# Fitting a minibinder to a putative Oscillatoriales transcriptional regulator

An arginine stands out at this site, its positive charge bordering a stretch of mostly hydrophobic helix surface. It belongs to a putative transcriptional regulator from Oscillatoriales, the target for a 70-residue minibinder. All structures and binding outcomes here come from computation, and none has been measured.

Target sequence: MESKTAVKIFESLSSGIRLDIYRMLVKAGSTGMVAGQIASELEVPPSNLSFHLKALVHAELLGVEQEGRFLRYRANMPLMFRLITYLTEECCQGELEQCASQPSGELDSNPCFRSPSLTSTEAKT

Starting binder: SFAKMALIVVQIIEAMGPSQPEFFARLLRALRRRLKREGASAEEIKQFEELAKNISFLSEDQIAYIASDN

Structure prediction before any mutation:
Amino acid sequence: MESKTAVKIFESLSSGIRLDIYRMLVKAGSTGMVAGQIASELEVPPSNLSFHLKALVHAELLGVEQEGRFLRYRANMPLMFRLITYLTEECCQGELEQCASQPSGELDSNPCFRSPSLTSTEAKT
Amino acid sequence: SFAKMALIVVQIIEAMGPSQPEFFARLLRALRRRLKREGASAEEIKQFEELAKNISFLSEDQIAYIASDN
């Protein structure tokens, strides 16, 4: 993940209301929520919500799908895992010996964390 | 700032729920260590730790692990 992409994500989530929206959709999981459900839960004016949802979709933090006359929003979880990987990556490069002192059998390749394989944007064809 | 970004990420991990508590504890520990390396104030680190303590799917052992320096 490029640093400018991480900054764009951070700027989008630095709003209290956008963070609340995003967290709500993370909790909703793959089901997501339609705009009316989000508005009801957050108690915000519908026009204000539309503005924030548009900003989050533009930042690729949300996906949107049309369900008849409703729009359903879902959190872009692959993007969020890429952001977290980006933010934690440097902790091991300067502290590798310290990370290697953790319980050894489960931290073979990256002792700062052991995660499911995350999709890398730097992967080649 | 890195401190503000780390606080946002803790809140998002909380929202992800209990699917991978051990993995999330390792991520939170890595974030806390990076936060200290980036020169975060004691108050910023305390805010991070308070947010992590409030993650209901983490055990007391996992919360202690996140806050440990070793």

The arginine is target R23. The binder's first helix runs past it and target F10, L13 and L19, while its second helix lies along target I84, L87 and T88. Each step makes replacements in the current lead, initially the starting binder, and is judged against that lead.

## The rim and core of the site

Step 1 is A15Q+R33L+E38L. Binder A15 rests against target R23, V26 and K27, while R33 and E38 have no lasting partners. With these replacements, predicted affinity falls. Q15 keeps the same neighbours and neither leucine reaches the target, but binder A30 leaves target T88. The contacts offer little further explanation.

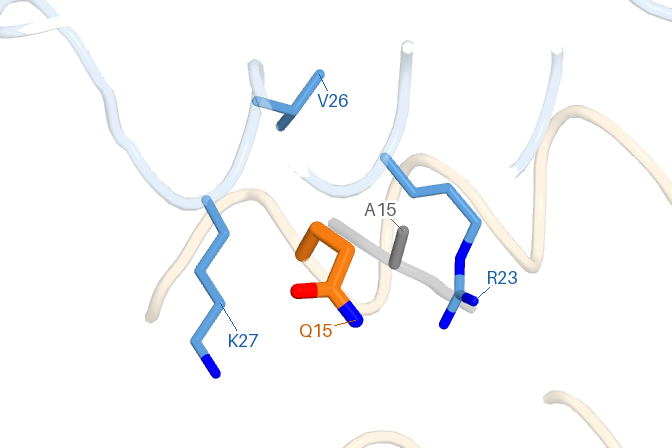
A15Q beside target R23, V26 and K27, with the old side chain gray, the new one orange and target residues blue. In every panel, a dashed line is a polar contact in that particular model; only those that persist from model to model count as bonds in the text.

Step 2 is S1T+R34Y. Binder S1 grazes target F10, and R34 hydrogen-bonds to the backbone of target L87. Once this variant is adopted, the binder is predicted to bind much more loosely. Y34 lies against target C91 instead, the binder moves, and its I12 loses target L19. The missing hydrogen bond may have helped hold the helices in position.

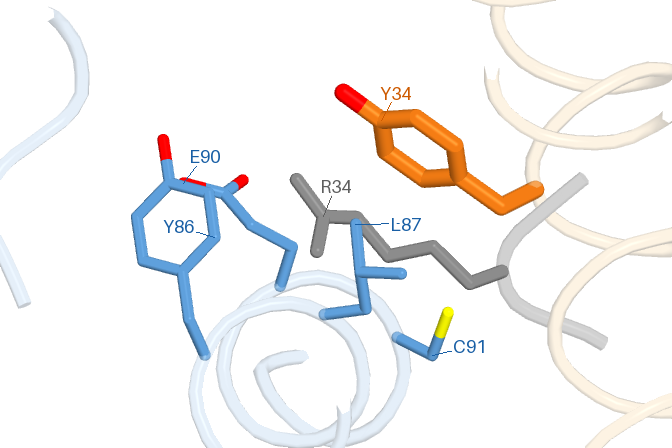
R34Y near target L87, E90 and C91.

Step 3 is I8N+R37N. Binder I8 nestles among target F10, L13 and L19, and R37 forms a salt bridge with target E90. The predicted binding outlook is strongly negative. N8 retains only L19, and N37 merely brushes E90. A polar amide probably suits that oily patch poorly, though the lost bridge could also matter.

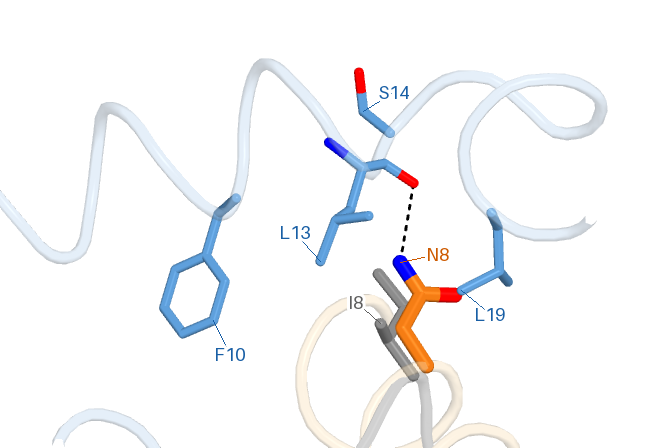
I8N among target F10, L13 and L19.

Step 4 is Q20M+R26E. Binder Q20, in a loop, skims target P116, and R26 has no regular partner. These replacements lower the computed affinity sharply. M20 meets target A100 and E26 meets target F113, which binder L27 loses. That exchange does not readily explain so large a drop.

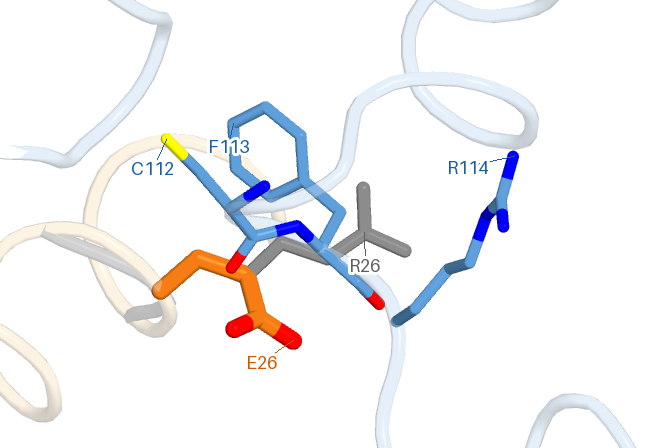
R26E near target F113 and R114, with the old binder superimposed on the new pose.

Step 5 is I8V+M16S. Binder I8 sits against target F10, L13 and L19, and M16 against V26, M77 and F81. The variant is expected to bind far more weakly. V8 no longer reaches F10, S16 only grazes V26 and M77, and binder I12 loses L19. Shortening both side chains likely leaves the hydrophobic surface underfilled.

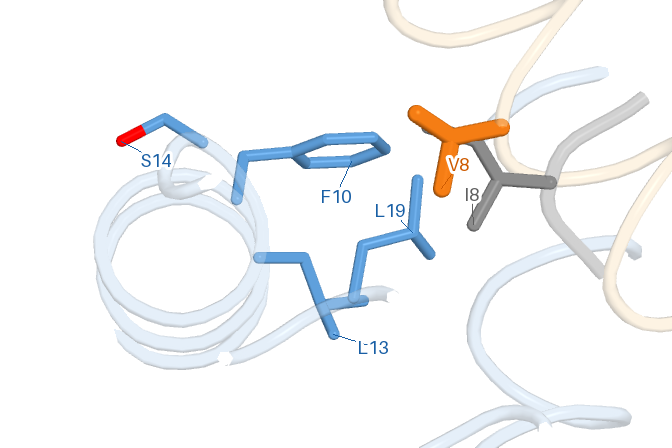
I8V among target F10, L13 and L19.

Step 6 is A15G+E38D. Binder A15 touches target R23, V26 and K27, while E38 makes no stable contact. The modelled binding outlook is much poorer. G15 hardly reaches V26 and K27, D38 stays unengaged, and binder R34 loses its hydrogen bond. Glycine removes a methyl group and tends to destabilize helices, either of which could contribute.

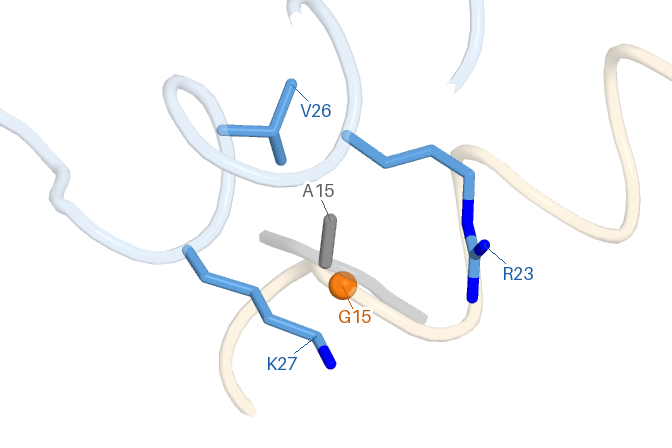
A15G beside target R23, V26 and K27.

## Around target L87 and E90

Step 7 is F2L+E14A+L27F. Binder F2 contacts target L87, E14 pairs with R23, and L27 lies against I84 and F113. Predicted affinity declines with this combination. L2 and A14 lose their partners, while F27 meets I84, L87 and T88 in a repositioned binder. The new packing apparently fails to make up for the lost ring contact and salt bridge.

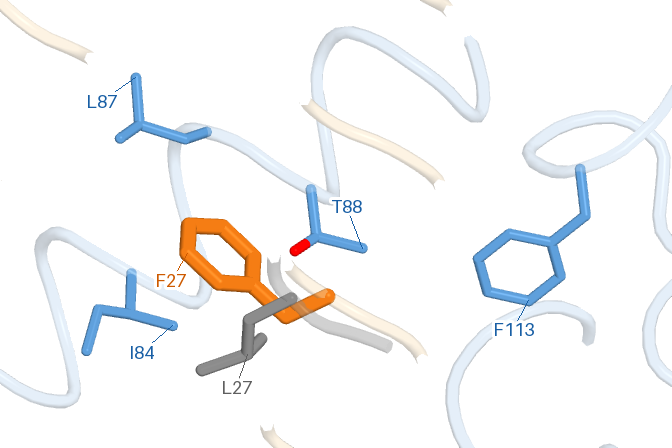
L27F with target I84, L87, T88 and F113.

Step 8 is M5Q+R34F. Binder M5 spans target F10 and L87, and R34 bonds to the L87 backbone. In this form, the binder is predicted to hold on much more loosely. Q5 keeps only F10, F34 just skims target E90, and the binder shifts. Phenylalanine's side chain cannot donate a hydrogen bond, so the explanation suggested for tyrosine may apply again.

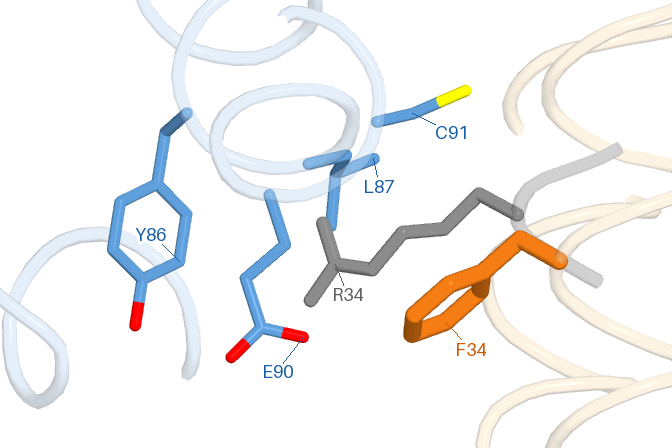
R34F near target L87, E90 and C91.

Step 9 is R34W+R37N, replacing the binder arginines that engage target L87 and E90. The computed outlook for binding is strongly unfavorable. W34 leans on target C91, N37 finds no partner, and binder L31 loses target T88. A large ring seems a poor substitute for these polar links, although every aromatic tried at 34 has come with another replacement.

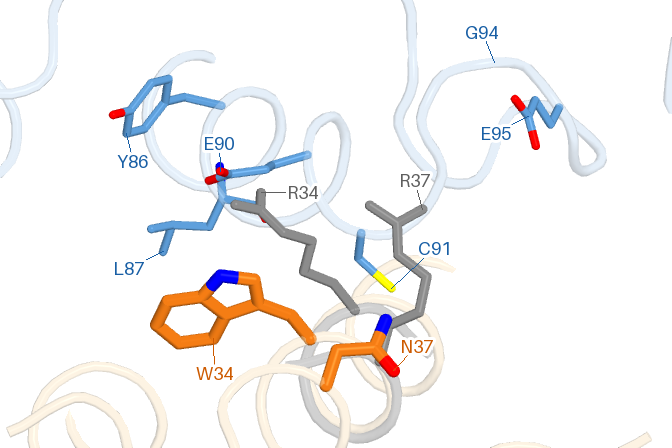
R34W and R37N near target L87, E90 and C91.

## The binder's ends and target F10

Step 10 is R29T+N70Y, at binder positions that have no persistent contact with the target. The change reduces predicted affinity. T29 remains unengaged, while terminal Y70 reaches target P116. The binder resettles and its K4 leaves target F10, but the contacts give no clear cause.

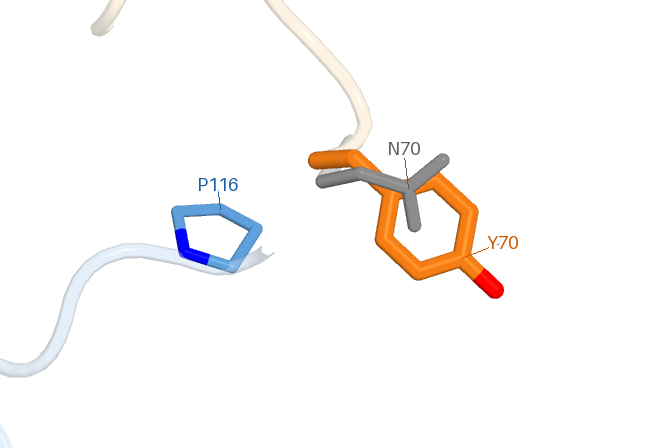
N70Y beside target P116, with the old binder superimposed on the new pose.

Step 11 is K4Y+Q11E+I13L. Binder K4 lies along target F10, Q11 has a hydrogen bond involving backbone with R23, and I13 grazes I84. This variant is modelled to bind far less tightly. Y4 hydrogen-bonds to the backbone of target S14, E11 adds a salt bridge to R23, and L13 still only grazes I84. The binder moves and its I12 loses target L19, so the polar gains may come at the expense of core packing.

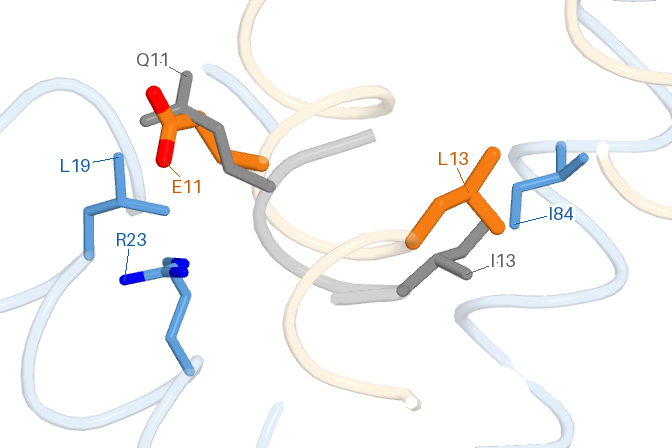
Q11E and I13L with target L19, R23 and I84.

Step 12 is F2D+K4E. Binder F2 covers target L87, and K4 touches target F10. The binding forecast is strongly negative. Neither new residue keeps a contact, probably because short acidic side chains offer little to these nonpolar partners.

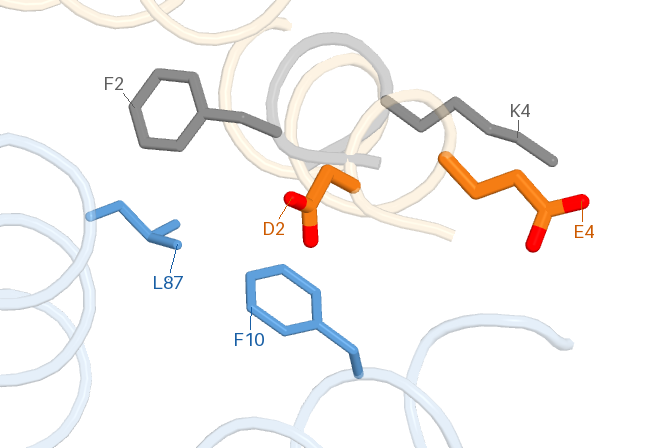
K4E and F2D near target F10 and L87.

## Along target F81 and I84

Step 13 is Q20H+L27H. Binder Q20 brushes target P116, and L27 contacts I84 and F113. With this pair, predicted affinity rises, and the variant becomes the current lead. The binder shifts, placing H20 against target F81 and H27 against I84 and T88. Binder M16 gains M80 and I84, and F23 gains F81, though V9 loses I84. Fuller coverage of this target helix is a plausible reason, but neither histidine can be credited alone.

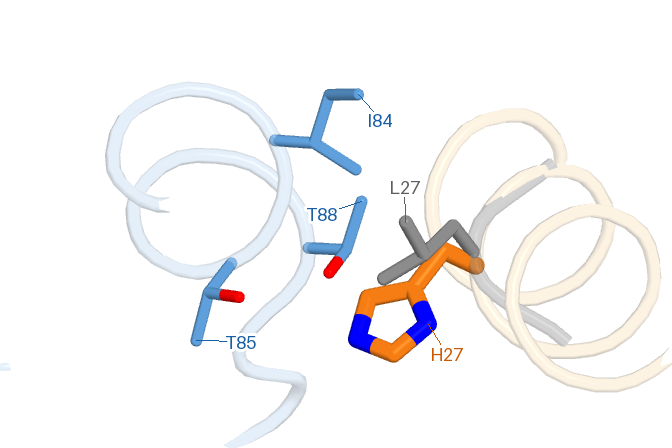
L27H against target I84, T85 and T88, with the old binder superimposed on the new pose.

Step 14 is Q11E+I13M. In the current lead, Q11 hydrogen-bonds with target R23, and I13 rests on I84. Once these are replaced, the binder is expected to bind much more weakly. Both positions keep their contacts, but the binder moves, separating its M16 from target M80 and its F24 from F81. That loss of packing may account for the drop.

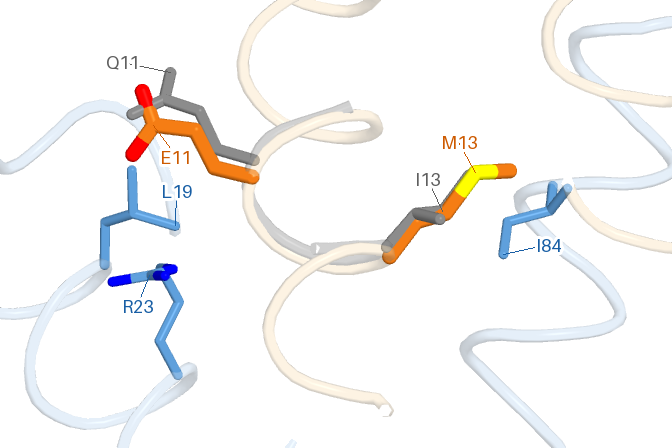
Q11E and I13M with target L19, R23 and I84, with the old binder superimposed on the new pose.

## Target R23 and its neighbours

Step 15 is Q11E+E14Q+A15D. Binder Q11 bonds with target R23, E14 now bridges to both R23 and K27, and A15 touches R23, V26 and K27. The predicted binding outlook is negative. In a shifted arrangement, E11 trades the hydrogen bond for a salt bridge, Q14 disengages, and D15 bridges to R23 and K27. Two acids may be crowding the same arginine.

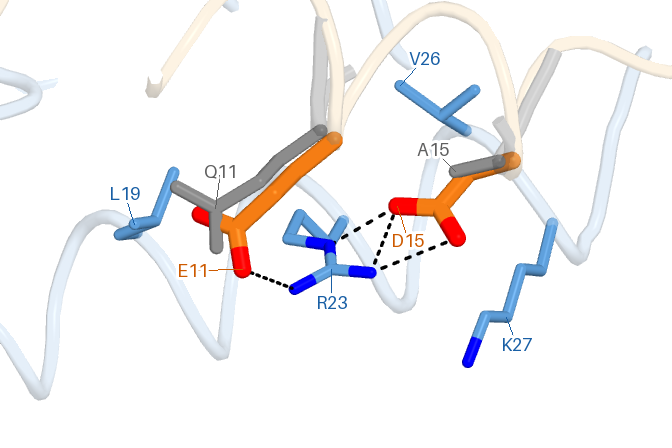
A15D and Q11E around target R23, V26 and K27, with the old binder superimposed on the new pose.

Step 16 is M5E+E14Q+A15D. Binder M5 touches target F10, while E14 and A15 face R23 and K27 as before. Computed affinity increases, making this the current lead. The binder readjusts, with E5 still against F10, Q14 hydrogen-bonded to R23, and D15 forming a salt bridge to R23 while keeping alanine's contacts. One acid with two neutral amides may suit the arginine well. However, this variant differs from step 15 at both 5 and 11, so the cause is not isolated.

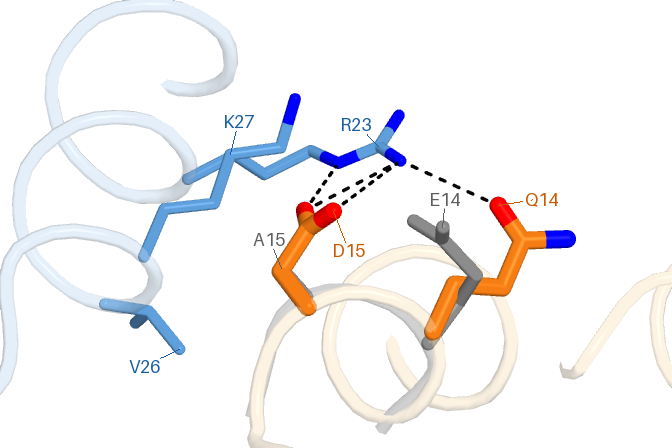
A15D and E14Q beside target R23, V26 and K27, with the old binder superimposed on the new pose.

Step 17 is V9L+Q11E+I13M. Binder V9 contacts target F10 and L87, Q11 lies against and bonds with R23, and I13 touches I84. This variant is predicted to bind more loosely. L9 additionally reaches target L83 and I84, M13 keeps I84, and E11 adds a salt bridge to R23. The contacts alone do not explain the decline. Every variant containing Q11E has fared worse, though it never appears alone.

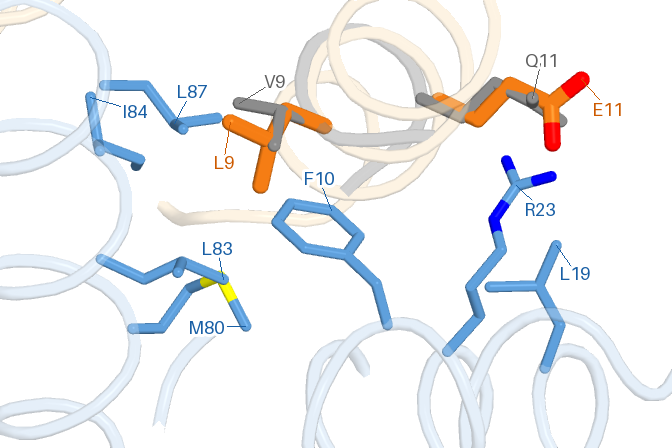
V9L and Q11E with target F10, R23, L83, I84 and L87.

## What the target wants from a binder

The best design overall comes from step 16 and carries M5E+E14Q+A15D+Q20H+L27H. It is predicted to bind far better than the start, with a confidently modelled interface.

Final binder: SFAKEALIVVQIIQDMGPSHPEFFARHLRALRRRLKREGASAEEIKQFEELAKNISFLSEDQIAYIASDN

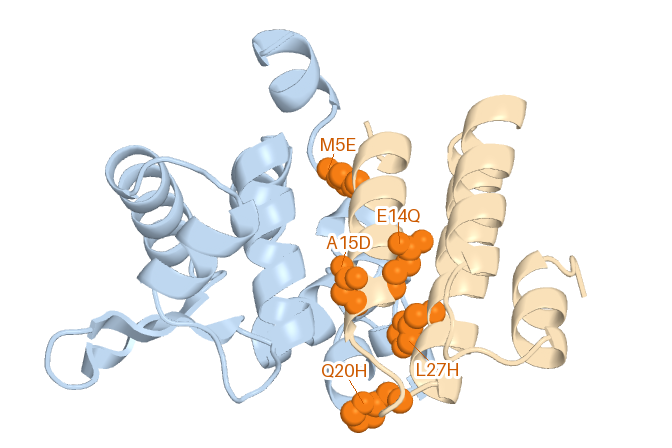
The final complex, with the target pale blue, the binder pale orange and side chains that differ from the start as orange spheres.

The predictions favor a well-filled hydrophobic core. Binder I8 and V9 cover target F10, I12 meets L19, Y22 and M80, and the long M16 reaches from V26 to I84. Binder F2 and L31 cover target L87. Rings at binder 20, 23, 24 and 27 line target F81, I84 and T88, with the histidines at 20 and 27 favored as a pair.

At the rim, the predictions favor binder Q11, Q14 and D15 around target R23, in a design that also carries E5, and R34 bonded to the target L87 backbone. With the caveat that replacements always came in groups, they argue against smaller or polar residues at 8 and 16, glycine at 15, aromatics at 34, and acids at 2, 4 and 11. An extra salt bridge or hydrophobic contact is not in itself enough to improve predicted binding.